The site on the probable transcription termination protein NusA asked a binder to cover nonpolar side chains set among charges of both signs. An arginine-rich loop, a helix bearing methionine and isoleucine, a polar strand and a group of aromatic rings all contributed to its surface. Every structure and binding outcome below was predicted from a modeled interface, and none was measured.

Target sequence: MSTSRIRLGGDEMRYIALFENITGATANDCVIDGEGDRIIFVAKPGEMGLAIGKGGKNINMLRKMTGKPIEVVEFGDTVEGLVRNCLAPAKVKEIRITERPDRKIVVVEVDPKDKALAIGKNGRTIDKTRMLAKRYYQIDHVQIA

Starting 63-residue minibinder: ERRLLDELKMQRAESALELAKEARERGNPAEFRFYMRFFIRAYNQLPPEMRREAIRKFREMMQ

Computed backbone of the complex, before any changes:
């Protein structure tokens, strides 16, 4: 039976409603990242094209209507898949997962040319990756090798 | 795996019901209908066993 591990408030629900109305895609989750000043939608697998829209039409409309930076991540059915989706378009070469009794660590090897892209300006992309990996898979650390 | 994704769908459904219940207690039918649309969308995406659980929770709210 579901616990209350992830709870969506009224604000998250209103953002999801806007997202689904504009894009036609489903957001299975919405994270309001106050520290990063952004809204992150986690889209149903296979629906990134709808979420972005032709020429970015949909995601740009979301940005306009909310007045906030918008990011969309495709949900990943595995730790590796989620991390790869979070770090896109950075080229991921390898993902290693170390599971210990007290913590779970992910080490990601990216194409050296893409290291800055994987980290993102002010660490925004790696921070998003850490947040979602912890949220869905209880990953305690994500490192770029 | 679809199991975690189905859990997210269930958590979305549960959140919608909690918010709908709160809207009903405040006497706000527009908000109630808004959150109920979310519940219905989430419900329709659940596997059958989880739909039965979601319906039980809905019925408890209506009492």
């Amino acid at each position: 039976m579901s616990t209350s591990r992830i709870r969506l408030g009224g604000d998250e629900m209103r953002y999801i409603a806007l997202f689904e109305n504009i894009t036609g895609a489903t957001a299975n989750d919405c994270v309001i990242d106050g520290e990063g000043d952004r809204i992150i939608f986690v889209a149903k697998p296979g629906e990134m094209g709808l979420a972005i829209g032709k020429g970015g039409k949909n995601i740009n409309m979301l940005r306009k209507m909310t007045g906030k930076p918008i990011e969309v991540v495709e949900f990943g059915d595995t730790v590796e898949g989620l991390v790869r989706n979070c770090l896109a378009p950075a080229k991921v070469k390898e993902i290693r997962i170390t599971e210990r009794p007290d913590r779970k660590i992910v080490v990601v090897e990216v194409d050296p040319k893409d290291k800055a892209l994987a980290i993102g300006k002010n660490g925004r992309t790696i921070d998003k990756t850490r947040m979602l990996a912890k949220r869905y898979y209880q990953i305690d650390h994500v490192q770029i090798a | 795996e679809r199991r975690l994704l189905d859990e997210l769908k269930m958590q979305r459904a549960e959140s919608a019901l909690e918010l709908a219940k709160e809207a009903r207690e405040r006497g706000n039918p527009a908000e109630f209908r808004f959150y109920m649309r979310f519940f219905i969308r989430a419900y329709n995406q659940l596997p059958p066993e989880m739909r039965r659980e979601a319906i039980r929770k809905f019925r408890e709210m209506m009492q």

The binder's first helix ran from target F75 and Y136 along the loop spanning target I6 to G9. Its second helix lay against the target helix carrying M13, R14 and E20.

The first design made the mutation L8N in the binder's first helix, where the leucine had rested against target F75 and Y136. This variant was predicted to engage the target far less strongly than the starting design did. It could not be placed reliably, probably because a polar amide was a poor substitute for leucine against aromatic rings.

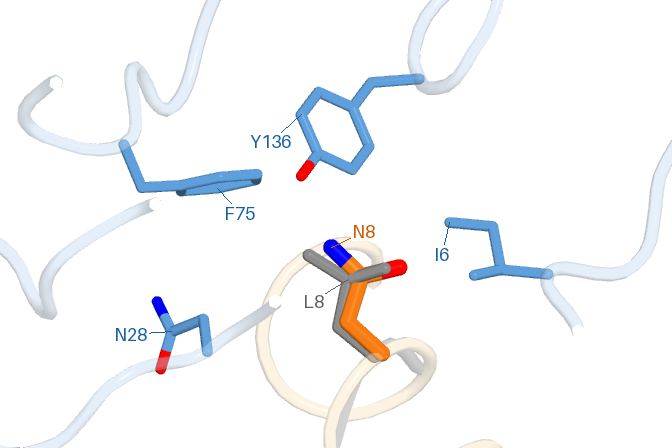
Binder mutation L8N is shown with target I6, N28, F75 and Y136, with the old side chain gray, the new one orange and target residues blue. The close-ups each come from a single predicted structure, whose polar contacts are dashed; the description keeps to bonds found in a majority of the models.

Q11D/E31D altered both helices: binder Q11 had touched target I6, and binder E31 had formed a salt bridge with target R14. Introducing the pair raised predicted affinity, and both mutations were carried forward. Binder D31 kept the bridge, while D11 added contact with target R5 and a hydrogen bond to the target I6 backbone. Binder L8 also reached target I6. A short carboxylate plausibly suited the basic loop, though neither mutation was tested alone.

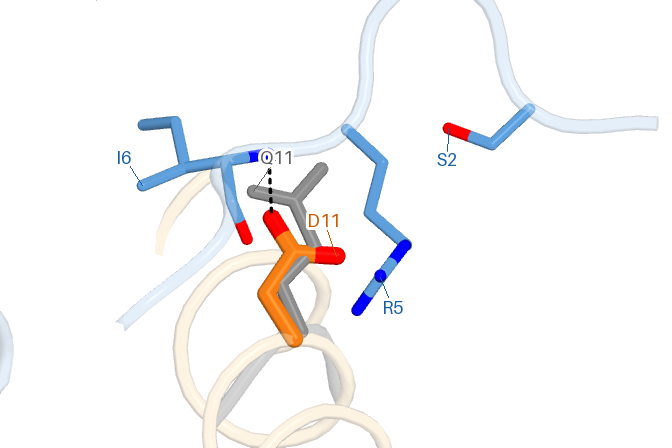
Binder mutation Q11D is shown with target S2, R5 and I6.

D11E/Q45L lengthened that aspartate beside target R5 and I6 and replaced a second-helix glutamine that grazed target T26. In the prediction, this variant performed about on par with the best design so far, which stayed in place. Binder E11 exchanged the aspartate's contacts for a salt bridge to target R7, and binder L45 settled against target T26. Gains and losses may have canceled.

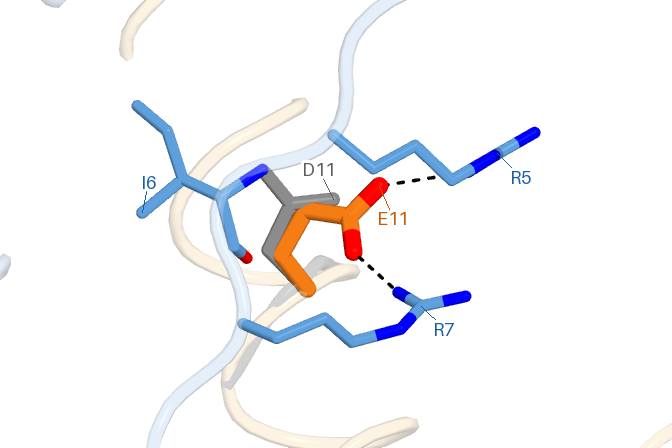
Binder mutation D11E is shown with target R5, I6 and R7.

L8S/L19I changed two first-helix leucines, the former touching target I6, F75 and Y136 and the latter target G9 and M13. The variant was expected to bind far less strongly and was dropped. No dependable pose emerged. A second polar replacement at binder position 8 was the likelier cause, although the branching of isoleucine at 19 could have contributed.

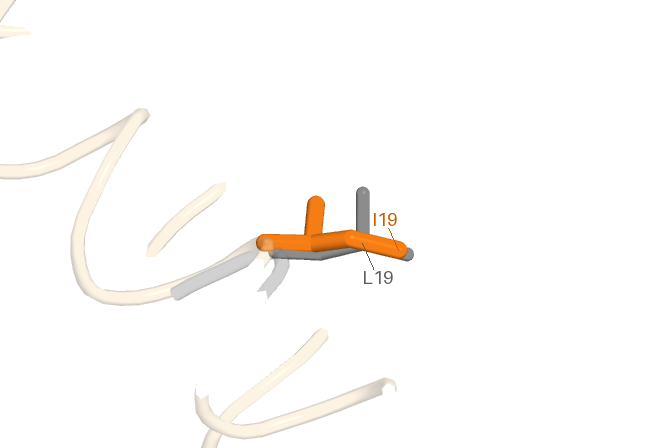
Binder mutation L19I is shown with the earlier binder superimposed on the new pose.

F38Y added a hydroxyl to a second-helix ring lying against target M13 and I16. Its computed standing roughly matched the best design so far, and it was not kept. The tyrosine touched target M13 and A17, while the first helix gained salt bridges to target R7 and lost some packing. The site seemed to accommodate the hydroxyl without net benefit.

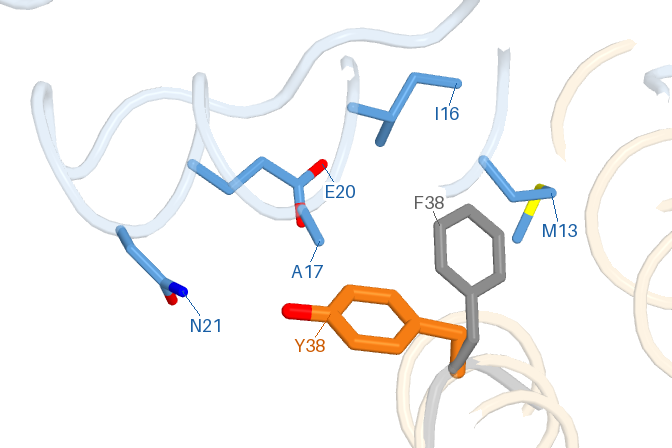
Binder mutation F38Y is shown with target M13, I16, A17 and E20.

A16E replaced a first-helix alanine in contact with target M13. The modeled variant engaged the target far less strongly than the best design so far did, and it was discarded. Its placement was uncertain, but a larger, charged side chain probably could not occupy the space where a methyl group had met methionine.

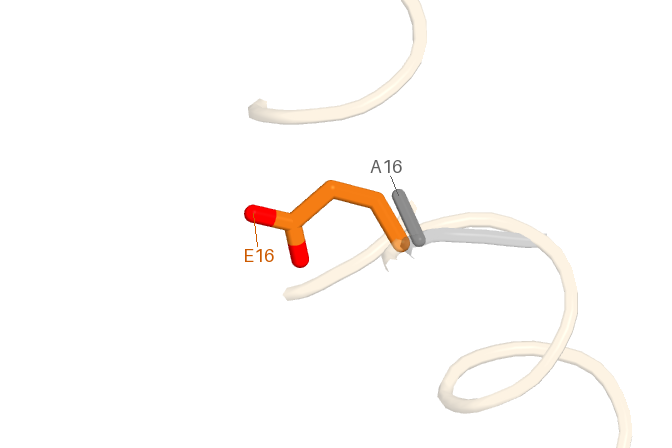
Binder mutation A16E is shown with the earlier binder overlaid on the new pose.

R12D/E14D put two aspartates on the first helix. Binder R12 had touched target L8 and N28, paired with target E20 and hydrogen-bonded to the target A27 backbone, while binder E14 had paired with target R5. Introducing them sharply lowered predicted affinity, and neither was retained. No trustworthy complex resulted. A negative charge at position 12, near the target's own acids, was a plausible cause, though this design did not isolate it.

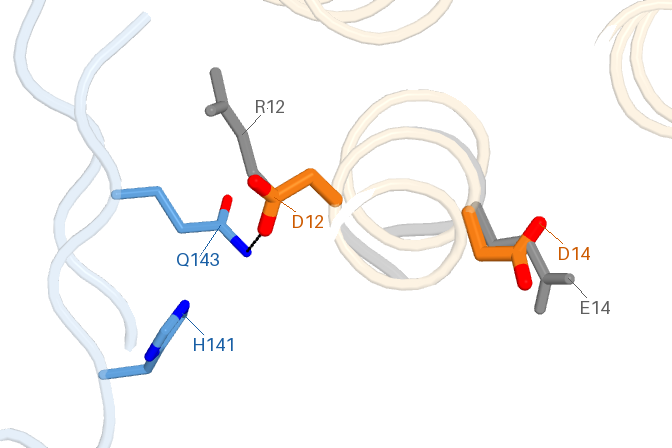
Binder mutations R12D/E14D are shown with target H141 and Q143, with the earlier binder overlaid on the new pose.

E14K/E18D changed two first-helix glutamates, both salt-bridged to target R5 and the latter also to target R7. The variant was predicted to perform about as well as the best design so far and was set aside. Binder D18 preserved both bridges, while K14 lay against target R5 despite their like charges. This suggested that the charge at binder position 14 mattered little.

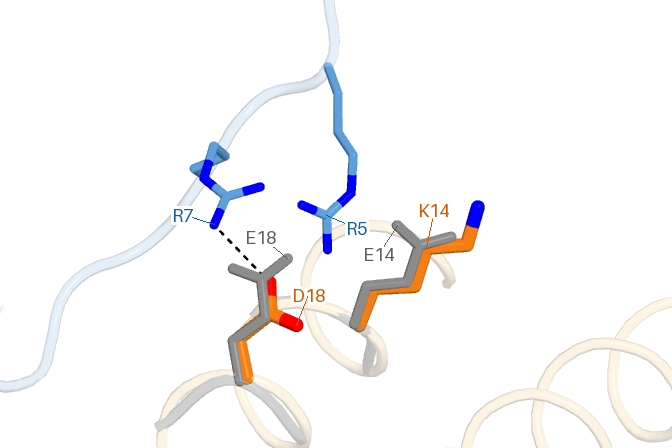
Binder mutations E14K/E18D are shown with target R5 and R7.

L4F/E18W placed aromatic rings toward either end of the first helix. Binder L4 had nestled against target F75, Y136 and Y137, and binder E18 had paired with target R5 and R7. The variant was expected to bind much less strongly and was rejected. Binder F4 kept the leucine's partners, but W18 only brushed target R7, and binder L8 lost target Y136. Crowding at the aromatic patch, the lost salt bridges or both could have been responsible.

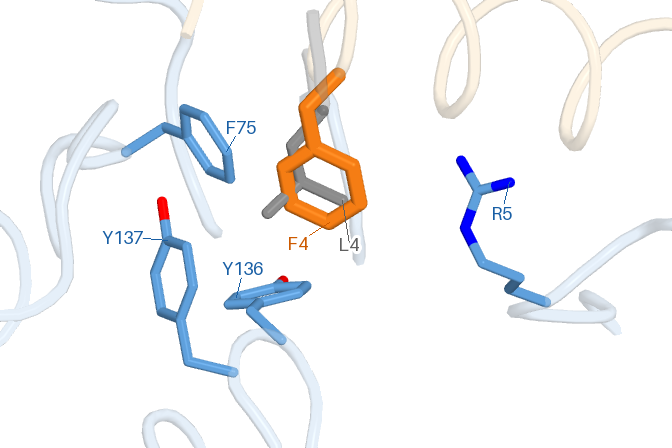
Binder mutation L4F is shown with target R5, F75, Y136 and Y137.

R41V replaced the second-helix arginine that formed a salt bridge with target E20. In predicted standing it about equaled the best design so far, so the arginine stayed. Valine scarcely reached target E20, implying that the bridge added little, as is common for ion pairs that compete with water.

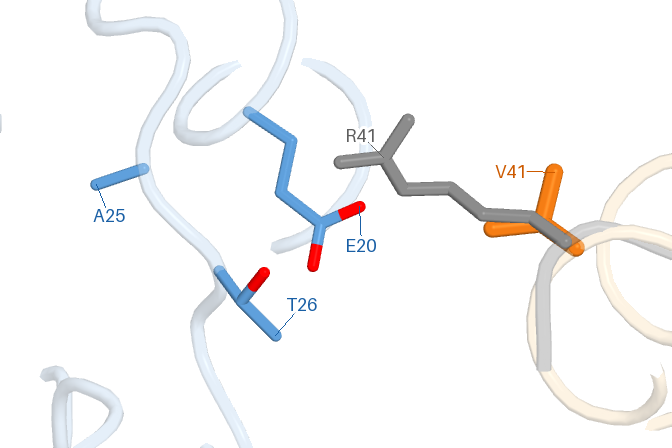
Binder mutation R41V is shown with target E20, A25 and T26.

K9F changed a first-helix lysine that had only skimmed target N28. The variant was predicted to engage the target more strongly than the best design so far did, and it took that place. The phenylalanine lay against target N28, perhaps offering the amide a broader, firmer surface than lysine had. Binder R12 also rearranged, gaining a hydrogen bond to the target N28 backbone and giving up its bridge to target E20.

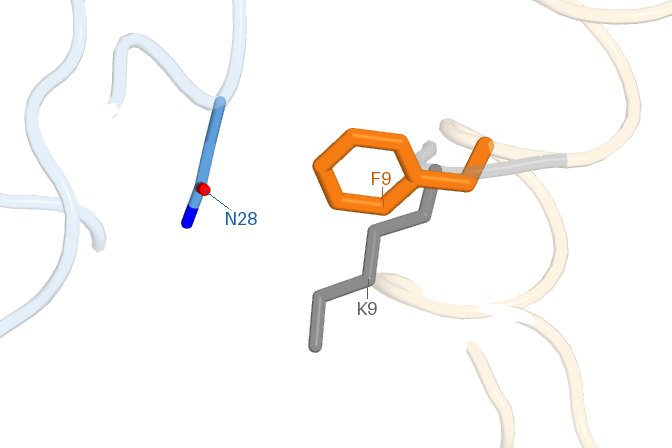
Binder mutation K9F is shown with target N28.

F34Y modified a second-helix ring that covered target M13, R14 and A17. Introducing it greatly lowered computed affinity, so phenylalanine remained. The tyrosine touched only target R14, and binder F9 and A16 lost their contacts with target N28 and M13, respectively. The hydroxyl probably fitted this largely nonpolar spot badly and displaced the ring.

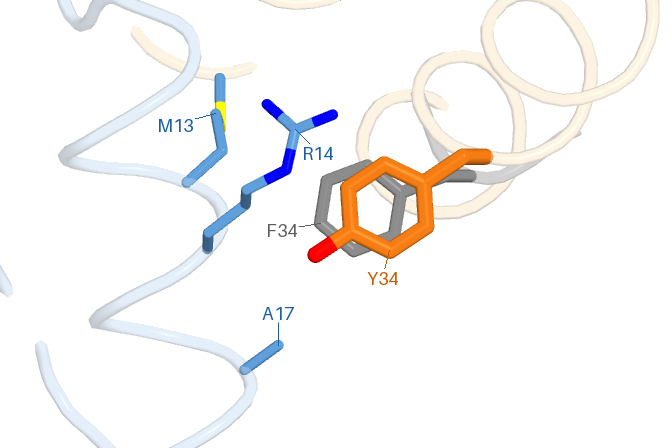
Binder mutation F34Y is shown with target M13, R14 and A17.

E7H replaced a first-helix glutamate resting on target T3. The modeled variant performed roughly on par with the best design so far and was not adopted. Histidine hardly met target T3, while binder S15 gained a hydrogen bond to target R5. Position 7 appeared peripheral to the interface.

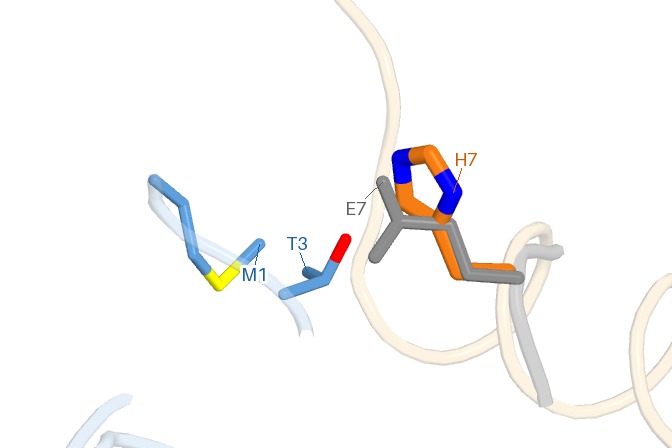
Binder mutation E7H is shown with target M1 and T3.

E7M/R12N changed the same glutamate beside target T3, along with the arginine that touched target L8 and hydrogen-bonded to the backbone of target A27 and N28. The variant was expected to bind about as strongly and was not carried forward. Binder M7 found no lasting partner, but N12 kept the target L8 contact and the bond to target N28. Position 12 apparently could do without a positive charge when a neutral hydrogen-bonding group stood in.

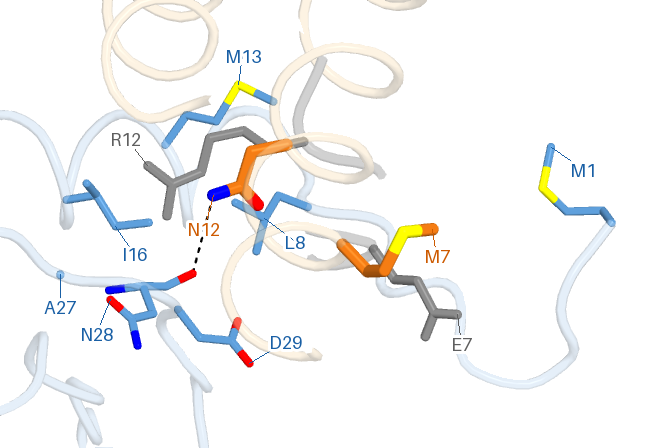
Binder mutations E7M/R12N are shown with target M1, L8, A27, N28 and D29.

L5N/E18Y replaced a first-helix leucine touching target N28 and F75, and the glutamate paired with target R5 and R7. Its predicted standing was close to that of the best design so far, which was retained. Binder N5 hydrogen-bonded to target N28 and still met target F75, whereas binder Y18 made no persistent contact. The lost bridges were either dispensable or offset, perhaps partly by a new one between binder R3 and target D77.

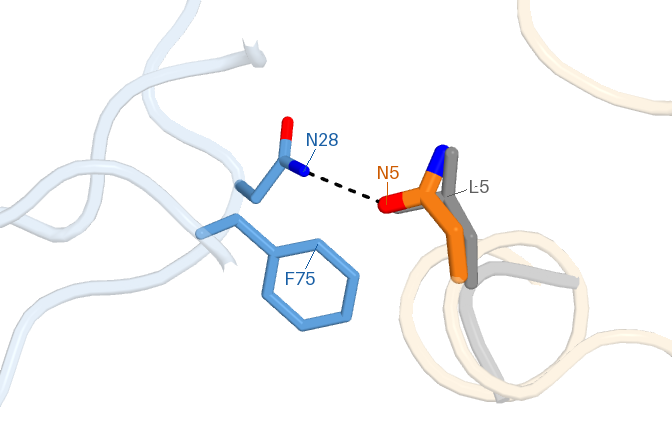
Binder mutation L5N is shown with target N28 and F75.

L5I/R12H again changed the leucine on target N28 and F75, together with the arginine on target L8 and the target A27 and N28 backbone. The variant was predicted to engage the target more strongly than the best design so far did, and both mutations were kept. Binder I5 held the same partners, while H12 touched target L8 and hydrogen-bonded to target D29. Binder L8 traded target F75 for D29, binder F38 reached target L8, and binder R41 bonded to the target A27 backbone. The compact imidazole may have let the helices seat better, but its share could not be separated from isoleucine's.

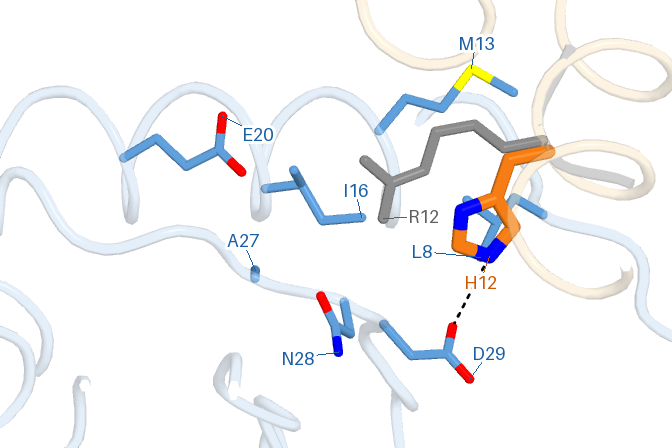
Binder mutation R12H is shown with target L8, E20, A27, N28 and D29.

H12D replaced that histidine at target L8 and D29. Introducing it steeply lowered predicted affinity, and histidine stayed. No reliable binding arrangement was found. Because arginine, asparagine and histidine had all been accommodated here, and asparagine is about the size of aspartate, the likely fault was a negative charge facing target D29 with no hydrogen to donate.

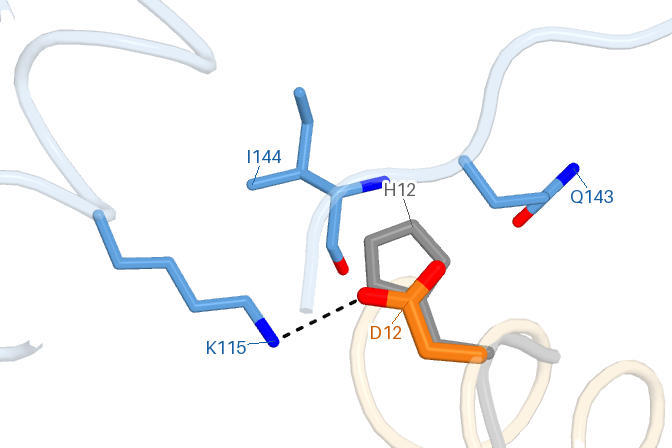
Binder mutation H12D is shown with target K115, Q143 and I144, with the earlier binder overlaid on the new pose.

E14L/S15D changed neighbors on the first helix. Binder E14 by then had no stable partner, while S15 touched target L8 and hydrogen-bonded to its backbone. The variant was computed to perform about level with the best design so far and was not kept. Binder L14 met target R5, and binder D15 preserved the backbone bond while adding salt bridges to target R5 and R7. The cost of stripping water from these charges may have absorbed any gain.

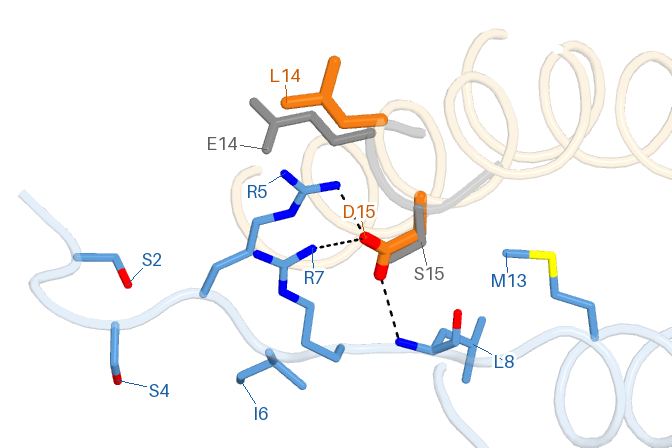
Binder mutations E14L/S15D are shown with target R5, I6, R7 and L8.

The best design overall carried L5I/K9F/Q11D/R12H/E31D. Its interface was modeled with confidence, and it was predicted to bind far better than the starting design.

Final sequence: ERRLIDELFMDHAESALELAKEARERGNPADFRFYMRFFIRAYNQLPPEMRREAIRKFREMMQ

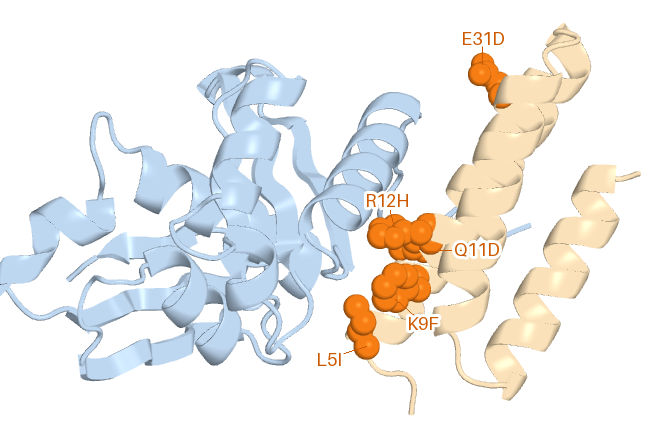
The whole final complex is shown with the target pale blue, the binder pale orange and the side chains that differ from the start as orange spheres.

The predictions favored nonpolar binder side chains at two patches: L4 and L8 at the target's aromatic rings, and a small A16 with L19, F34 and F38 around target M13. Between the patches, they favored binder F9 against target N28, and binder H12, introduced alongside I5, bonding to target D29. Binder D11 and S15 held the target loop by its backbone, and binder D31, introduced with D11, paired with target R14. Binder positions 7, 14 and 41 were permissive, and extra salt bridges brought no dependable gain.

The predictions disfavored a small polar residue at binder position 8, an acid at 12 or 16, and tyrosine at 34, although tyrosine was tolerated at 38. They also disfavored bulky rings at 4 and 18 together, with the tolerance of tyrosine at 18 casting somewhat more suspicion on position 4.